Interviewer: A tryptophan in a loop, with other aromatic residues nearby, marks this site on the ATPase component of a bacterial ABC-type nitrate/sulfonate/bicarbonate transport system.

The target is: MGDKSRKAIEIENLNKTFKIDSGELTVLKDINLSVEDGEFLSIVGSSGCGKSTLLRMIVGLDRNYSGSILSYGKHVEGSAVDRGMIFQESRLFPWLTVEKNIAFGISKKVSNSEKKELVKEQLELVGLSSFAKAYPGQLSGGMKQRISIARALINKPKILLLDEPFGALDAMTRINMQQEILKIWEKEKTTMILVTHDIDEAVYLGNRVVVLSSRPGGIKKIVPVELSRPRDRSSYDFTYIKSQIYDEFFTKVENPFSYSI

The starting nanobody is: QVQLVESGGGLVQAGDSLRLSCAASGRTSSLAVMGWFRQAPGKERERVASIILSDGDTDYADSVKGRFTISRDNAKRTLYLQMNTLKPEDTAVYYCAAQDRDADEYWGQGTQVTVSS

This is the structural model for those sequences.
């Protein structure tokens, strides 16, 4: 469990603009957000609201912004081994075996025997030990994402950032992967920040759901998800939380057959 | 932003050796993995060999293990494929390829290797 008195991420007065032909385009405006150590945070918003841009700034890949981002009390000034990132495309090297793809994540020089043990542990974590010698072309999309997660986790980052990580997967595979990431989260205690457009996914995974506005992106609401795990998607409480989030994106349409007596 | 140019192909007899070269230019410092691929007439492109640039770890297709060696000269920004004990089934167009740290792919135009019996 980390030091509970220090936040995994602290964002203050964050603003992001891009230069365009007609001037400047503000993508994110006045973001203030903190993320607790070990939390699973979901961020939802419409396409183009700046969700992925926010993740790129948190991981340290985009440093052109105003305001501040701290990770465990330290300014984020570039990429670091403490912050891993998972993309929608698995980005595995098709020319390397599964075990070599995972080993590629190792940031420190280690002996060959240490490398083998670290990779073995990650393969066991994601349930793919028998596929160590396989190549990505021999794997399903869900298996590829598990390998990508294993590679990102091999340095034991304090924070894992997930940018639409299951968006390219079919519905059944997506559900299975959501269950797998929760098992990993519970075992590893890693702070996770998920960006998704899928409200169901956000409520299924997150301790809290941050709703971003669009044009520009700003925090519209933060919805706590006070449900035990595993969560039942068909339950009233789950559906109620989803409707609160859905209402932030759409004007609620009153039933034309209202219950007036 | 990365350019790859192969050389060293040609016509040889079975049992001969060839060395292929791949000159890399542009923003080569971002490259993470390099490799050789081949495509025989009427067949799909297949991986021949690969090398991880950070630690020199290599991998080979089963059909070429023990006969082919991939290597790199960092100072010359050149990837090599030493092909020994060539067989007629090694006849193909050989492509140099690279991936950067974002897994973006770069490909050469290819060089023909023909092995006659």
């Amino acid at each position: 469990m980390g030091d509970k008195s220090r936040k995994a991420i602290e964002i203050e007065n964050l603003n992001k603009t891009f230069k365009i032909d007609s001037g400047e385009l503000t993508v994110l405006k006045d973001i203030n957000l903190s993320v607790e150590d070990g939390e699973f945070l979901s961020i939802v918003g419409s396409s183009g609201c700046g969700k992925s841009t926010l993740l790129r700034m948190i991981v340290g890949l985009d440093r052109n912004y105003s305001g501040s981002i701290l990770s465990y009390g330290k300014h984020v000034e570039g990429s670091a081994v403490d912050r891993g990132m998972i993309f929608q495309e698995s980005r595995l090297f098709p020319w390397l075996t599964v075990e070599k793809n995972i080993a590629f994540g190792i940031s420190k020089k280690v002996s060959n025997s240490e490398k083998k043990e670290l990779v073995k542990e990650q393969l066991e974590l994601v349930g793919l030990s028998s596929f160590a010698k396989a190549y990505p072309g021999q794997l399903s999309g869900g298996m590829k994402q598990r390998i990508s997660i294993a590679r990102a986790l091999i340095n034991k980052p304090k924070i894992l950032l997930l940018d639409e990580p299951f968006g390219a997967l079919d519905a059944m595979t997506r559900i299975n992967m959501q269950q797998e990431i929760l098992k990993i989260w519970e075992k590893e205690k890693t702070t996770m920040i998920l960006v998704t457009h899928d409200i169901d996914e956000a409520v299924y995974l997150g301790n809290r759901v941050v709703v971003l506005s669009s044009r520009p992106g700003g925090i519209k609401k933060i919805v706590p998800v006070e449900l035990s795990r595993p969560r039942d998607r068909s339950s009233y409480d789950f559906t109620y939380i989803k409707s609160q989030i859905y209402d932030e994106f759409f004007t609620k349409v009153e039933n034309p057959f209202s219950y007036s007596i | 932003q990365v350019q790859l140019v192969e050389s060293g192909g040609g016509l040889v007899q079975a049992g001969d050796s060839l060395r292929l070269s791949c000159a890399a230019s542009g923003r080569t410092s971002s490259l993470a993995v390099m490799g050789w691929f081949r495509q025989a007439p009427g067949k799909e492109r297949e991986r021949v060999a690969s090398i991880i640039l950070s630690d020199g770890d290599t991998d080979y297709a089963d059909s070429v293990k023990g006969r082919f060696t991939i290597s790199r000269d960092n100072a010359k920004r050149t990837l090599y494929l030493q092909m020994n004990t060539l067989k007629p089934e090694d006849t193909a167009v050989y492509y140099c390829a690279a991936q950067d740290r974002d897994a973006d792919e770069y490909w050469g135009q290819g060089t023909q290797v023909t092995v006659s019996s």

Numbering runs sequentially along each chain, without an antibody scheme. How do the two meet?

Designer: The nanobody's Val33, Phe37, Arg47, Ala97 and Gln99 gather around that tryptophan, Trp95. Target Phe93, Leu96 and Phe104 extend the hydrophobic patch, while binder Asp55 and Asp57 form salt bridges to target Lys115 and Lys100. All structures and binding effects here, however believable, are computed rather than measured.

Interviewer: What does p.Gln99His do in the binder's CDR3?

Designer: It is expected to make little difference, so the starting design remains the current lead. Histidine keeps glutamine's contacts with target Phe93 and Trp95 and also touches Pro94, with no evident benefit.

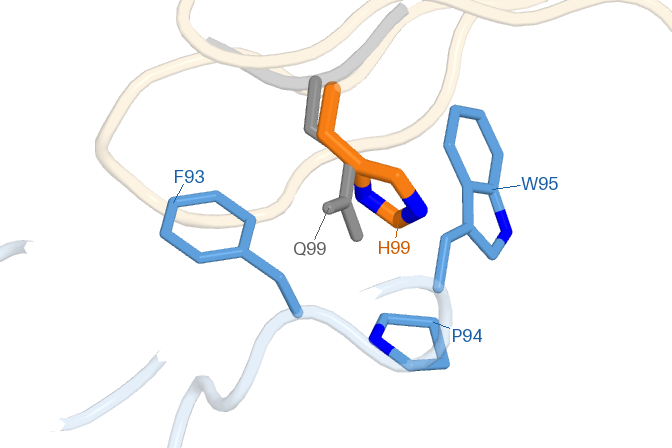
The p.Gln99His edit beside target Phe93, Pro94 and Trp95, with the old side chain gray, the new one orange and target residues blue. The close-ups each come from a single predicted structure, whose polar contacts are dashed; the text follows the consensus of the predictions, so the two can differ.

Interviewer: And p.Ala103Val, in the same loop?

Designer: That is expected to help, and it is carried forward. Alanine rests against target Arg91, while valine also reaches Phe93. Its extra methyl groups probably cover more of the aromatic patch.

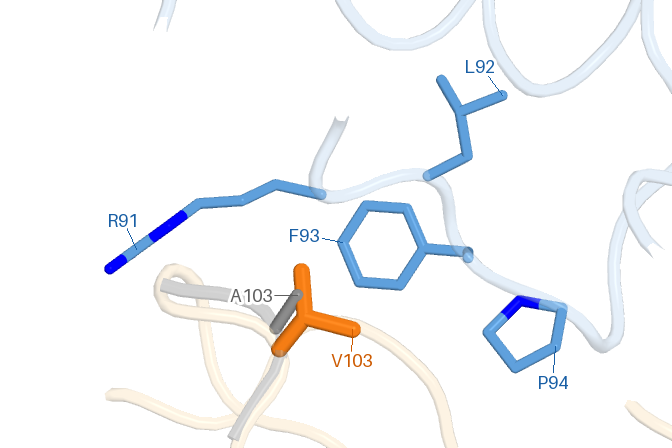
The p.Ala103Val edit with target Arg91, Leu92, Phe93 and Pro94.

Interviewer: How about p.Ile52Leu in CDR2?

Designer: It is expected to hurt, so isoleucine stays. Isoleucine spans target Leu96 and Phe104, but leucine keeps only Phe104. The two are equal in size, which suggests that where the side chain branches matters.

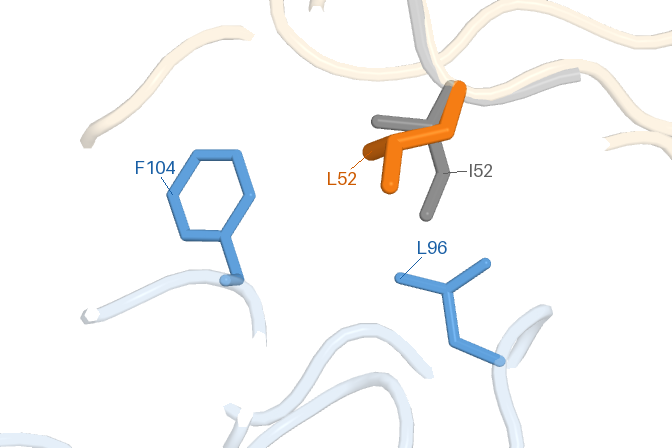
The p.Ile52Leu edit with target Leu96 and Phe104.

Interviewer: What comes of p.Asp100Met in CDR3?

Designer: Methionine is expected to hurt and is dropped. Both it and the original aspartate only graze target Phe93, so the contacts leave this result unexplained.

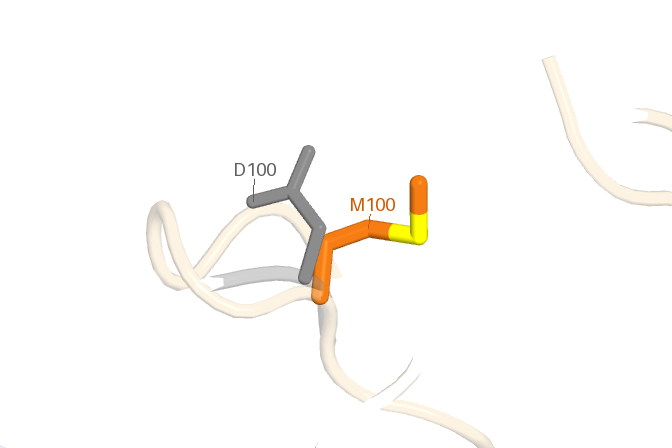
A close-up of the binder's p.Asp100Met edit.

Interviewer: What about p.Gln99Leu?

Designer: This edit is expected to help, and it joins Val103 in the current lead. In this background, glutamine and leucine both lie against target Phe93, Pro94 and Trp95. With the partners unchanged, the likely gain is that a hydrocarbon suits those rings better than a polar amide.

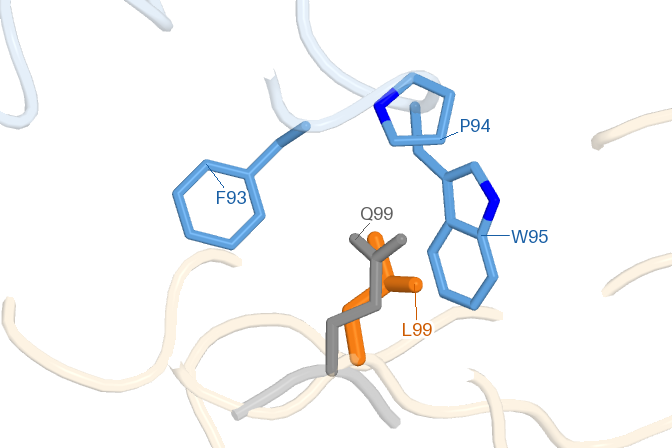
The p.Gln99Leu edit with target Phe93, Pro94 and Trp95.

Interviewer: How does p.Arg101Leu fare, also in CDR3?

Designer: It is expected to help, so the current lead now carries Leu99, Leu101 and Val103. Arginine hardly meets target Phe104, whereas leucine settles against it, plausibly burying more nonpolar surface.

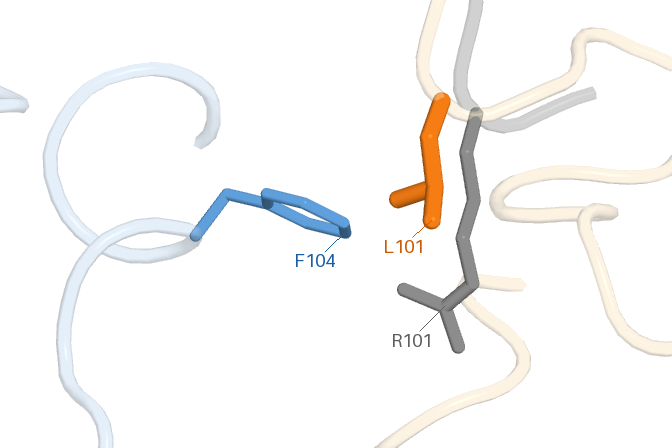
The p.Arg101Leu edit with target Phe104.

Interviewer: And restoring glutamine with p.Leu99Gln?

Designer: The reversal is expected to hurt, and leucine stays. Glutamine still meets target Phe93, Pro94 and Trp95. Binder Glu105 and Trp107 gain contact with Trp95 while binder Val33 loses it. Those additions apparently cannot make up for a polar group in a hydrophobic spot.

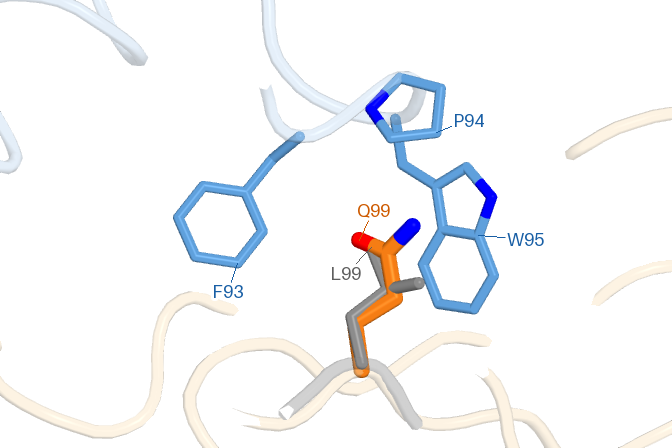
The p.Leu99Gln edit with target Phe93, Pro94 and Trp95.

Interviewer: What happens with p.Ser50Lys in CDR2?

Designer: It is expected to hurt badly and is discarded. Serine just brushes target Trp95. With lysine, the nanobody adopts a different pose, where the new side chain touches and hydrogen-bonds to target Ser243 and forms a salt bridge with Asp247. A long, charged residue may not fit beside Trp95, and attractive contacts elsewhere need not mean a better design.

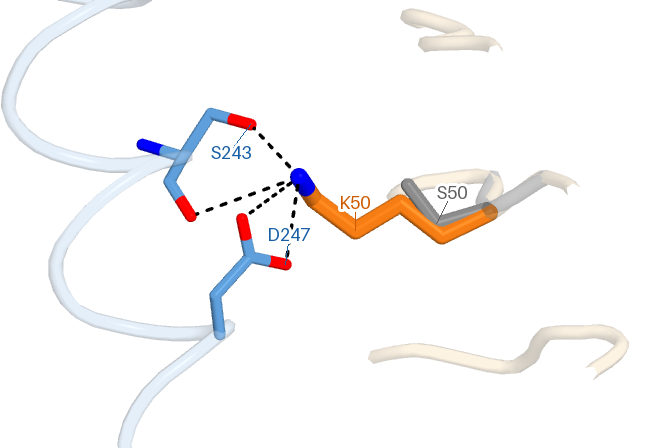
The p.Ser50Lys edit with target Ser243 and Asp247, the old binder overlaid on the new pose.

Interviewer: What does the trial of p.Asp100Val show?

Designer: Valine is expected to hurt greatly, so aspartate remains. Either one only skims target Phe93, but binder Asp102 loses its salt bridge to target Arg91, and binder Val103 loses target Leu92. Since methionine also fares poorly, aspartate may support the shape of CDR3 or simply suit an exposed position.

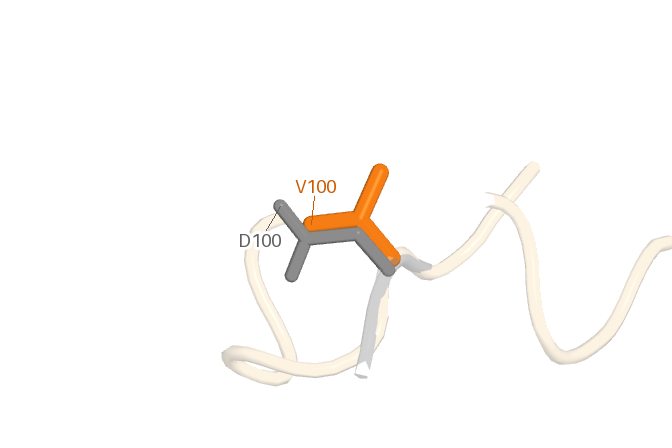
A close-up of the binder's p.Asp100Val edit.

Interviewer: And p.Leu99Phe?

Designer: That is expected to hurt severely and is not kept. Phenylalanine retains target Phe93 and Trp95 but loses Pro94, and the pose shifts. Binder Ala32 leaves target Phe93, and binder Val33 trades target Trp95 and Leu96 for Phe104. Binder Ser50 gains a hydrogen bond to Trp95, and binder Asp102 meets target Phe87. The ring seems too bulky to fit without displacing its neighbours.

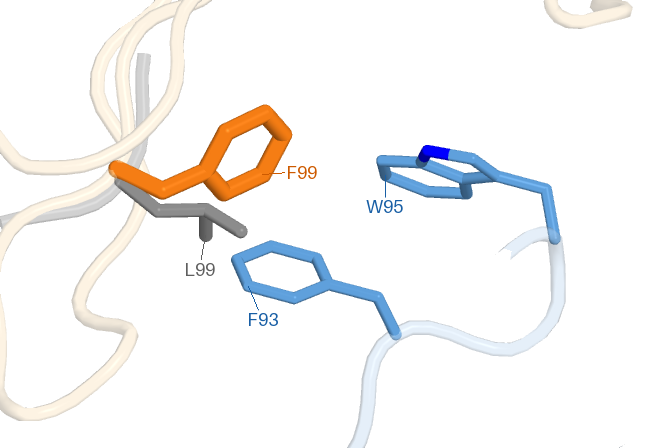
The p.Leu99Phe edit with target Phe93 and Trp95, the old binder overlaid on the new pose.

Interviewer: In CDR1, what about p.Val33Phe?

Designer: It is expected to hurt a great deal, so valine stays. Valine nestles against target Phe93, Trp95 and Leu96. With phenylalanine, the nanobody cannot be placed reliably, so crowding is only a guess at the cause.

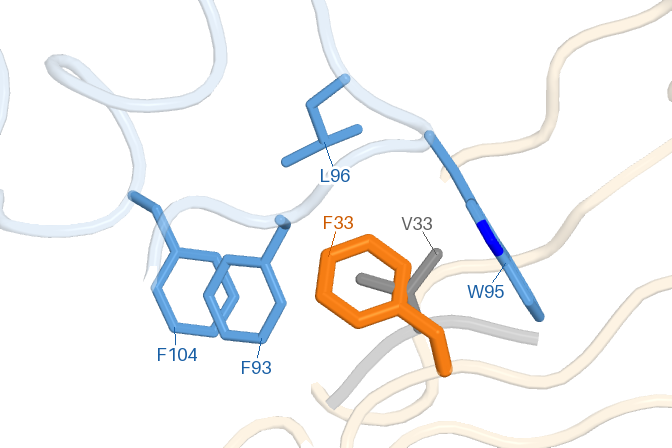
The p.Val33Phe edit with target Phe93, Trp95, Leu96 and Phe104.

Interviewer: How does p.Asp57Tyr do in CDR2?

Designer: Tyrosine is expected to hurt and is set aside. The salt bridge to target Lys100 disappears, and the nanobody sits differently, with tyrosine against target Tyr236, Thr239, Tyr240 and Ser243. The charge pair may help anchor the original pose.

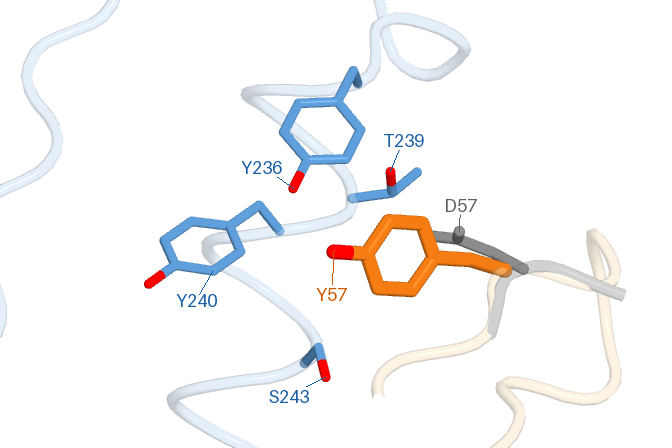
The p.Asp57Tyr edit with target Tyr236, Thr239, Tyr240 and Ser243, the old binder overlaid on the new pose.

Interviewer: What about p.Leu99Glu?

Designer: It is expected to hurt sharply, leaving the current lead unchanged. Glutamate touches the same target Phe93, Pro94 and Trp95 as leucine, but burying a charge there is probably costly. The salt bridge from binder Asp102 to target Arg91 also goes.

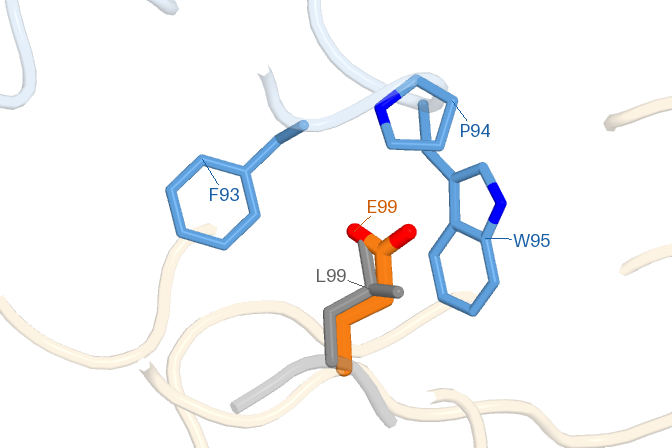
The p.Leu99Glu edit with target Phe93, Pro94 and Trp95.

Interviewer: And p.Leu101Asp?

Designer: This edit is expected to hurt, so leucine is retained. Leucine leans on target Phe104, while aspartate finds no lasting partner, and binder Asp59 loses its hydrogen bond to target Tyr135. Taken with arginine, this suggests the position prefers a nonpolar side chain to either charge.

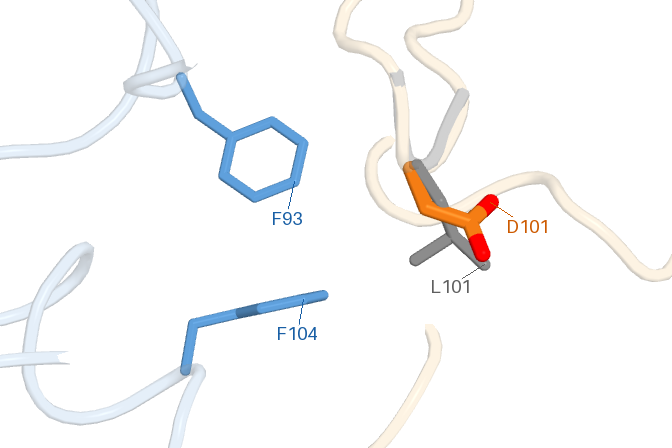
The p.Leu101Asp edit with target Phe93 and Phe104.

Interviewer: Which design comes out best overall?

Designer: The one carrying p.Gln99Leu/p.Arg101Leu/p.Ala103Val. Together these edits are expected to help greatly compared with the start, though confidence in the predicted interface is moderate.

Its sequence is: QVQLVESGGGLVQAGDSLRLSCAASGRTSSLAVMGWFRQAPGKERERVASIILSDGDTDYADSVKGRFTISRDNAKRTLYLQMNTLKPEDTAVYYCAALDLDVDEYWGQGTQVTVSS

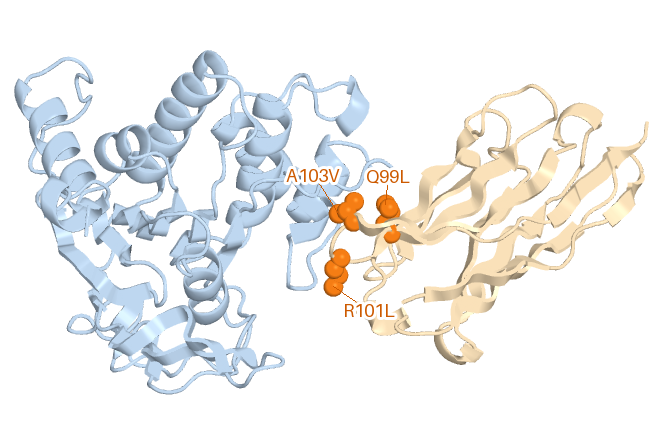
The whole final complex, with the target pale blue, the binder pale orange and side chains that differ from the start as orange spheres.

Interviewer: So what does this target want from a binder?

Designer: The predictions favor modestly sized aliphatic side chains in CDR3: Leu99 against target Phe93, Pro94 and Trp95, Leu101 against target Phe104, and Val103 against target Arg91, Leu92 and Phe93. Binder Ala32, Val33, Phe37, Ile52 and Ala97 complete the hydrophobic core. Around it, binder Asp55, Asp57 and Asp102 pair with target Lys115, Lys100 and Arg91 respectively, and binder Asp59 hydrogen-bonds to target Tyr135.

On the binder, the predictions also favor keeping Ser50 small, isoleucine at 52, and aspartate at 57 and 100. They disfavor phenylalanine at 33 or 99, a negative charge at 99, and either charge at 101.